# Mutating a nanobody against a Hydrogenobaculum tRNA deaminase

The target is tRNA(adenine(34)) deaminase from an unclassified Hydrogenobaculum, a type of enzyme that converts the wobble adenosine of tRNA to inosine. The site lies toward the C-terminal end of the chain and combines loops, a short stretch of helix and strand residues. The binder is a 126-residue nanobody (VHH).

Target sequence: MQIEYIEQKLLELCKEAIAQDRIPVSAVVTKNDEIVSWAFNGIKSIEHAEIIALEKAMNVLNAKRLDGCNIYVSLEPCPMCTYAISLARIEKVYFFSLDDKKGAILSNANIIDHFELKLKWEYKKNSDFENMLKGYFKNKRRLTVLK

Starting nanobody: EVQLQASGGGLVQAGGSLRLSCAASGRISDNDAVAWFRQAPGKEREFVTAIFWVTGRTSYTDSVKGRFTISRDNAKNTVYLEMNSLKPEDTAVYYCATGDMSGGGRRYKPEDYDYWGQGTQVTVSS

Nothing here comes from a binding measurement; every structure and effect is predicted. Numbering runs sequentially along each chain, without an antibody scheme. Target residues are always labelled as such, and all others belong to the nanobody.

At the outset, CDR1 lies against target W121 and Y123, with N31 hydrogen-bonding to the backbone of the latter. CDR2 covers target L98 and the loop from L106 to N110, and also reaches target W121. CDR3 spans target I112 to E122. Each mutant is built on and compared with the current lead, initially the starting nanobody.

## 1. T55F/Y108R

T55 in CDR2 rests against target L106 and S107 and hydrogen-bonds to the target L106 backbone. Y108 in CDR3 leans on target D113. With T55F/Y108R, predicted binding weakens sharply.

No reliable complex emerges. Phenylalanine is bulkier than threonine and lacks its hydroxyl, which may matter, but Y108R could equally be responsible. The lead is unchanged.

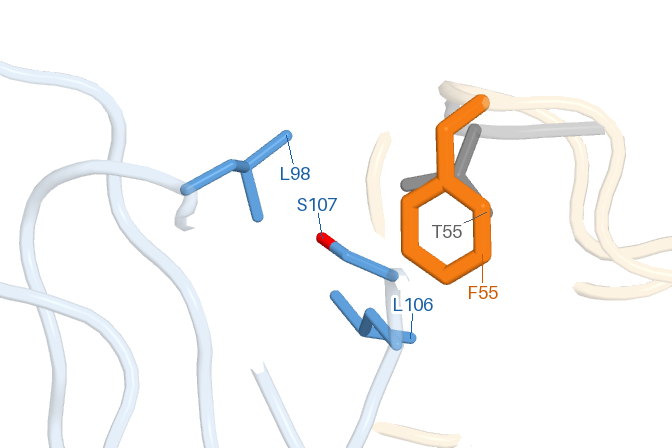
T55F overlaid on the earlier pose near target L98, L106 and S107, with the old side chain gray, the new one orange and target residues blue. In every panel, a dashed line is a polar contact in that particular model; the description keeps to bonds found in a majority of the models.

## 2. R57I/G103T

R57 in CDR2 contacts target N108 and hydrogen-bonds to its backbone. G103 in CDR3 only grazes target K120 and W121. If R57I/G103T is introduced, the computed verdict is improved binding.

I57 gives up the hydrogen bond but sits against target S107 and N108, while T103 merely brushes target K120. A compact hydrophobic side chain may suit this uncharged loop better than a long, charged one, though the mutations are not tested separately. This mutant becomes the current lead.

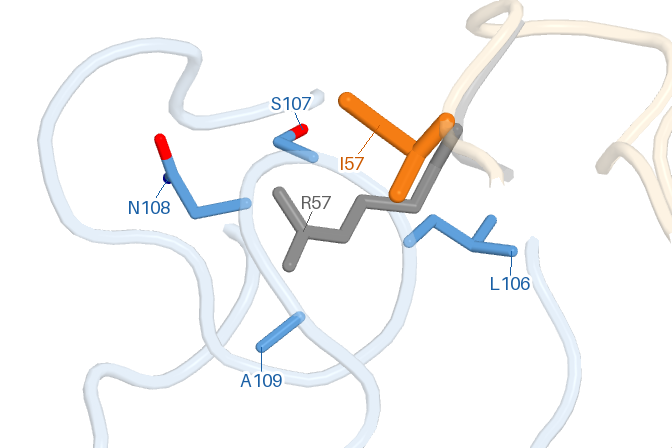
R57I beside target L106, S107, N108 and A109.

## 3. G104H/Y108S

G104 in CDR3 makes slight contact with target K120, and Y108 rests on target D113. As for G104H/Y108S, this mutant is predicted to bind much more loosely than the current lead.

H104 contacts target K118 and K120 and hydrogen-bonds to the target K118 backbone. However, S108 has no stable contact, and R106 loses its hydrogen bonds to the backbone of target I112 and L117. CDR3 seems to trade an established grip for a poorer one. Both mutations are dropped.

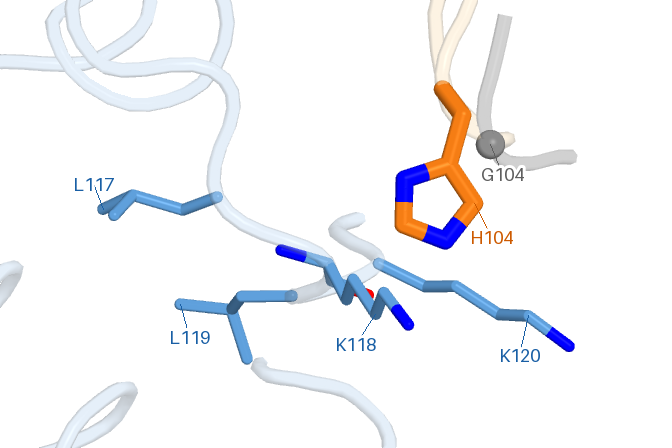
G104H beside target L117, K118, L119 and K120.

## 4. V54I/M101N

V54 in CDR2 skims target L98, L106 and Y123, while M101 in CDR3 lies against target W121. Following V54I/M101N, expected affinity falls far below that of the current lead.

The mutant cannot be placed with confidence. Asparagine is probably a poorer partner for tryptophan than the longer, nonpolar methionine, although crowding by I54 is also possible. The lead stands.

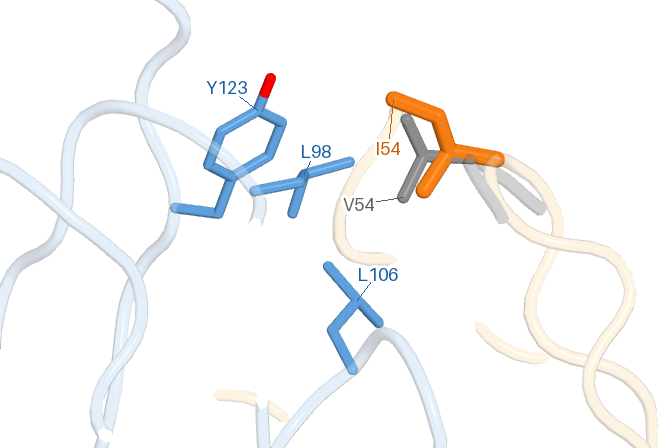
V54I near target L98, L106 and Y123.

## 5. S102Y/G105L

In the current lead, S102 contacts target E122 and its backbone hydrogen-bonds to target K92. G105 just reaches target D113. With S102Y/G105L, modelled binding weakens greatly.

The binding geometry is uncertain. Both mutations put large side chains at small CDR3 positions, which could obstruct the loop's approach. Neither is kept.

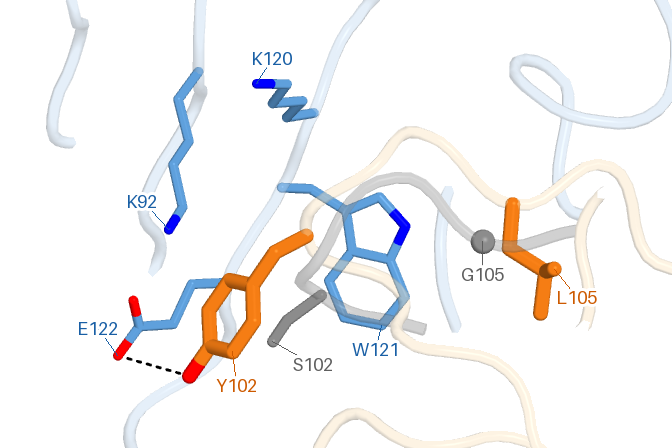
S102Y and G105L with target K92, K120, W121 and E122.

## 6. F52I/T103D

F52 in CDR2 nestles against target L106, N110 and W121, while T103 lightly touches target K120. If F52I/T103D is introduced, the predicted result is severe impairment.

No dependable pose is found. Isoleucine may lack the reach and flat face needed to bridge those residues, and any attraction between D103 and target K120 fails to rescue the mutant. The lead remains.

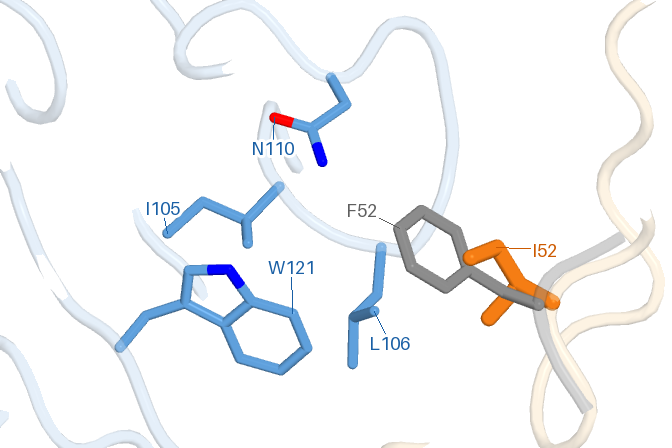
F52I near target I105, L106, N110 and W121.

## 7. F52Y/G104T

F52 bridges target L106, N110 and W121, and G104 grazes target K120. Carrying F52Y/G104T, the nanobody is computed to bind far more loosely than the current lead.

Y52 keeps target L106 and hydrogen-bonds to target N110, but no longer lies against target W121. T104 contacts target K120. Elsewhere, I57 loses target N108, and R107 loses its salt bridge to target D113. Either the extra hydroxyl or the replaced glycine may shift the interface. The mutant is set aside.

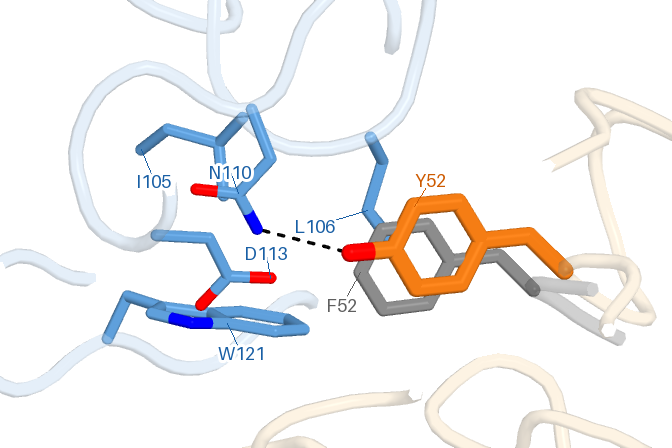
F52Y with target I105, L106, N110, D113 and W121.

## 8. F52N/G104S

The same positions change: F52, against target L106, N110 and W121, and G104, near target K120. Predicted affinity following F52N/G104S decreases steeply relative to the current lead.

There is no trustworthy complex to inspect. Asparagine removes the nonpolar ring, and even serine restricts a backbone more than glycine does, so either could contribute. The lead is retained.

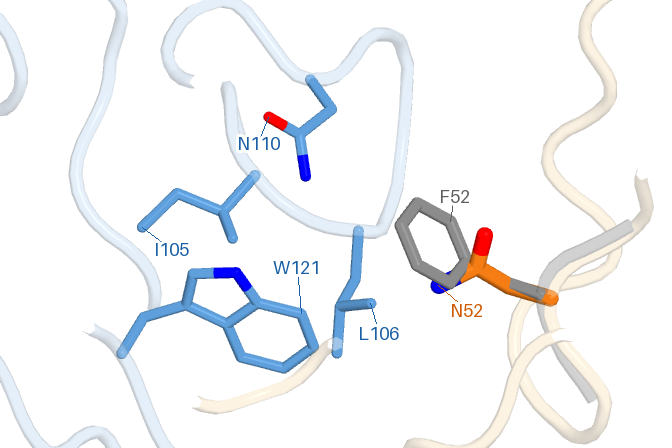
F52N superimposed on the earlier pose near target I105, L106, N110 and W121.

## 9. I57T/R107P

I57 lies along target S107 and N108, and R107 in CDR3 forms a salt bridge with target D113. With I57T/R107P, binding is expected to weaken.

T57 hydrogen-bonds to the backbone of target L106 and S107, and T55 gains contact with target S107. P107 still touches target D113 but has no charge to pair with it. The new hydrogen bonds apparently do not repay the lost salt bridge and nonpolar surface. Neither mutation is carried forward.

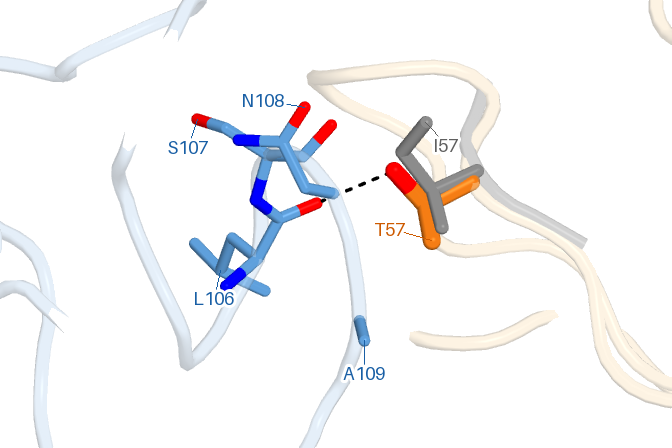
I57T beside target L106, S107, N108 and A109.

## 10. G104W/Y108V

G104 brushes target K120, while the Y108 ring meets target D113. If G104W/Y108V is introduced, the modelled verdict is a major loss of binding.

The pose is unreliable. Tryptophan may not fit where glycine sits, and valine may be too short to stand in for tyrosine. The lead does not change.

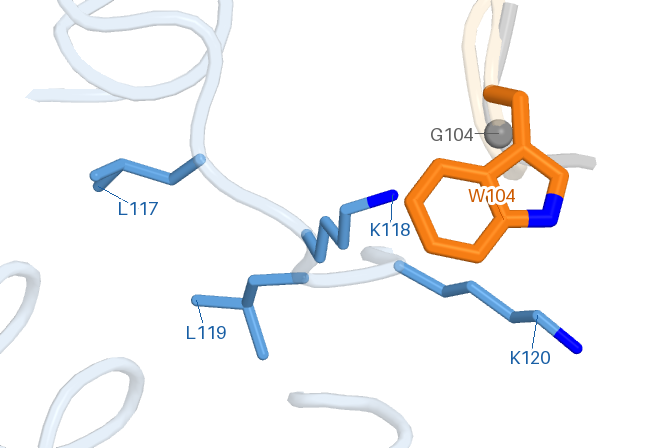
G104W near target L117, K118, L119 and K120.

## 11. F52V/R106Y

F52 contacts target L106, N110 and W121. R106 in CDR3 hydrogen-bonds to the backbone of target I112 and L117, touches target E116 and forms a salt bridge with target D113. For F52V/R106Y, the prediction is much looser binding than the current lead's.

V52 only grazes target L106. Y106 contacts target I112, D113 and E116 and hydrogen-bonds to the backbone of target E116 and L117, while S102 gains a backbone hydrogen bond with target W121. Losing the ring at 52 and the positive charge at 106 probably outweighs these additions. The mutant is discarded.

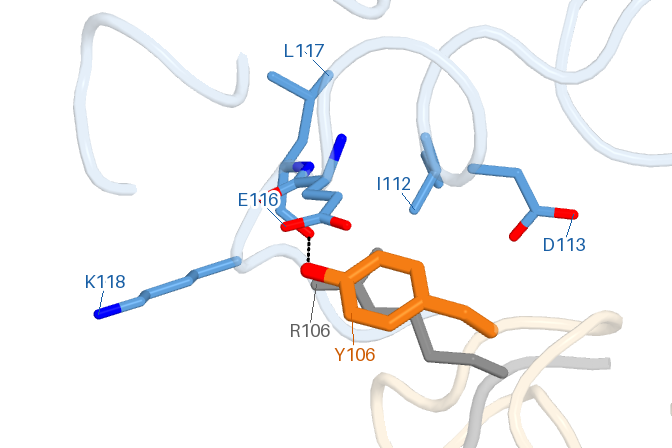
R106Y with target I112, D113, E116, L117 and K118.

## 12. D30T/G104Q

D30 in CDR1 rests against target Y123, and G104 skims target K120. After D30T/G104Q, computed affinity drops far below the current lead's.

T30 keeps target Y123. Q104 contacts target K120 and hydrogen-bonds to the target K118 backbone. S102 gains packing and a backbone hydrogen bond with target W121, and T103 settles against target K120. These contacts do not explain the decline, though the loop may need glycine's conformational freedom at 104. The lead stays.

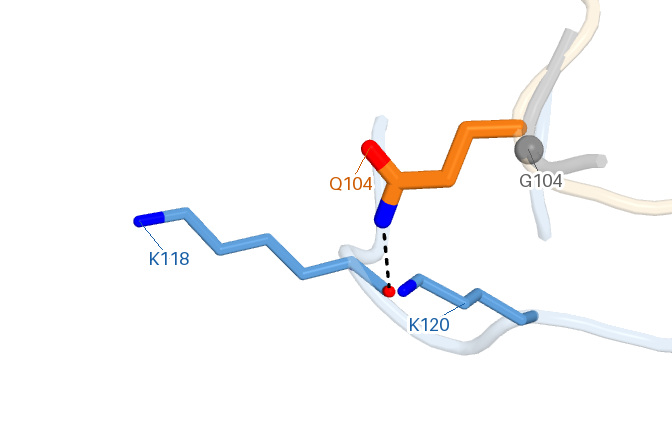
G104Q beside target K118 and K120.

## 13. I57R/G105L

I57 contacts target S107 and N108, and G105 sits at the fringe of target D113. With I57R/G105L, predicted binding weakens drastically.

No convincing placement is obtained. The starting nanobody has a defined pose with R57, so suspicion falls on G105L, shared with mutant 5, although it is never tested alone. Both mutations are dropped.

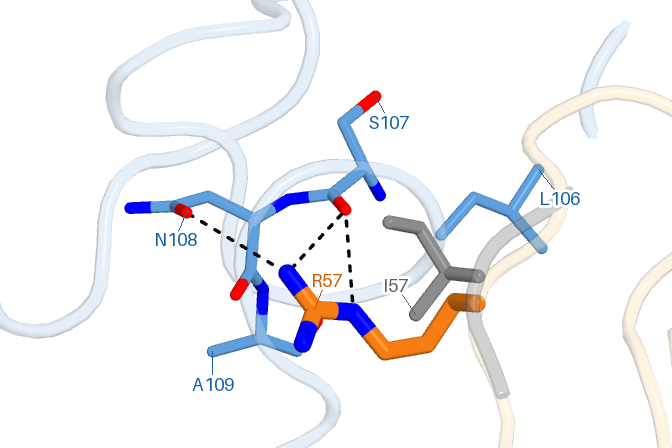
I57R near target L106, S107, N108 and A109.

## 14. D30S/I57L

D30 touches target Y123, and I57 touches target S107 and N108. If D30S/I57L is introduced, the expected result is improved binding.

S30 keeps the contact with target Y123. L57 extends along target L106, S107, N108 and A109, and T55 gains target S107. Leucine branches farther from the backbone than isoleucine and may follow this loop more closely, though removing the charge at 30 could also help. This mutant becomes the current lead.

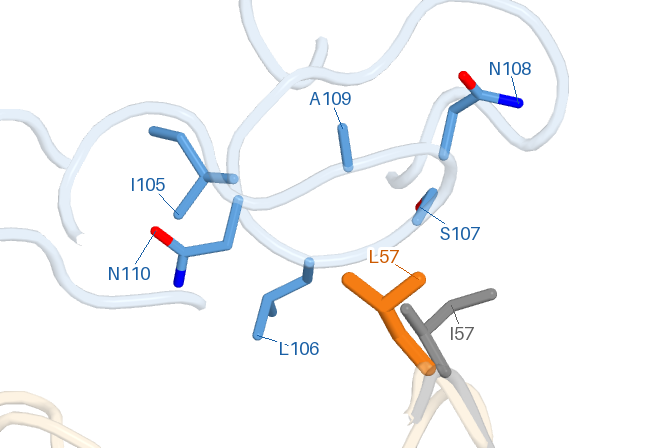
I57L alongside the target loop from I105 to N110.

## 15. F52Y/T55V

F52 lies against target L106, N110 and W121. T55 now contacts target L98, L106 and S107 and hydrogen-bonds to the target L106 backbone. With F52Y/T55V in place, the nanobody is modelled to bind far more loosely than the current lead.

The complex cannot be predicted reliably. Valine mimics threonine's shape without its hydrogen-bonding hydroxyl, and F52Y also appears in the unfavorable mutant 7, so either may be responsible. The lead holds.

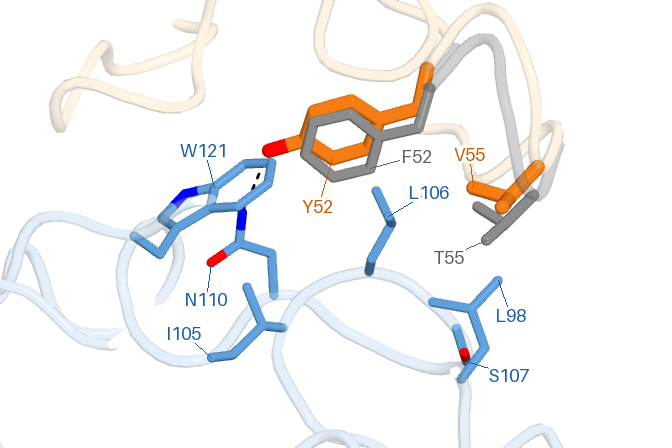
F52Y and T55V with target L98, I105, L106, S107, N110 and W121.

## 16. S30E/G104L

S30 rests on target Y123, and G104 lightly touches target K120. Predicted affinity following S30E/G104L decreases greatly against the current lead.

E30 keeps target Y123 and L104 contacts target K118 and K120, but S102 loses its hydrogen bond to target K92. A side chain at 104 may again disturb CDR3, though the charge at 30 is not ruled out. Neither mutation is kept.

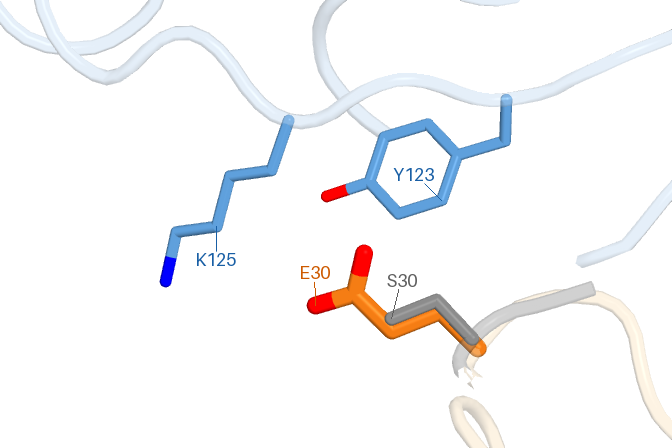
S30E near target Y123 and K125.

## The final design

The best design is mutant 14, which differs from the start by D30S/R57L/G103T. Its predicted binding is far better than the starting nanobody's, and its interface is modelled with confidence.

Final nanobody: EVQLQASGGGLVQAGGSLRLSCAASGRISSNDAVAWFRQAPGKEREFVTAIFWVTGLTSYTDSVKGRFTISRDNAKNTVYLEMNSLKPEDTAVYYCATGDMSTGGRRYKPEDYDYWGQGTQVTVSS

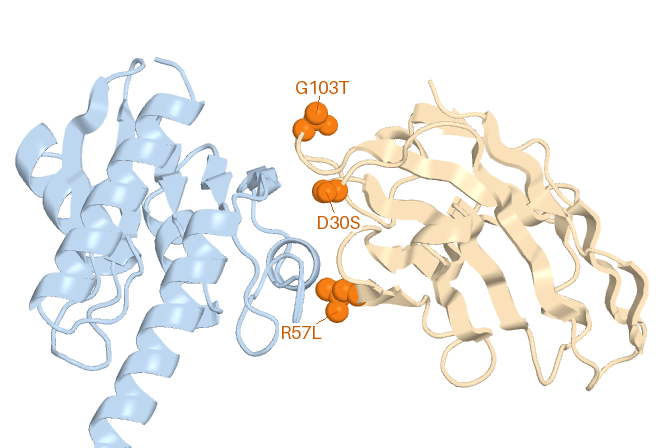
The final complex, with the target pale blue, the nanobody pale orange and the side chains that differ from the start as orange spheres.

## What this target wants

Every mutant changes a pair of positions, so preferences for individual residues are inferences.

The predictions favor phenylalanine at 52, bridging target L106, N110 and W121, and methionine at 101 against target W121. Along the target loop from L106 to A109, they favor threonine at 55 for its backbone hydrogen bond and an aliphatic side chain at 57, with leucine in the best design. N31 holds target W121 and Y123, and a small serine is accommodated beside it at 30.

Around acidic target D113, the predictions favor arginines at 106 and 107, supported by Y108. R106 also secures the backbone of target I112 and L117. The preceding stretch of CDR3 appears to need small residues: S102 against target K92 and E122, threonine tolerated at 103, and glycines at 104 and 105.

The changes to avoid are replacing F52, even with tyrosine, removing the arginines or tyrosine around target D113, and adding side chains at 104 or 105. Every such mutant is predicted to bind more weakly, even when it gains new contacts.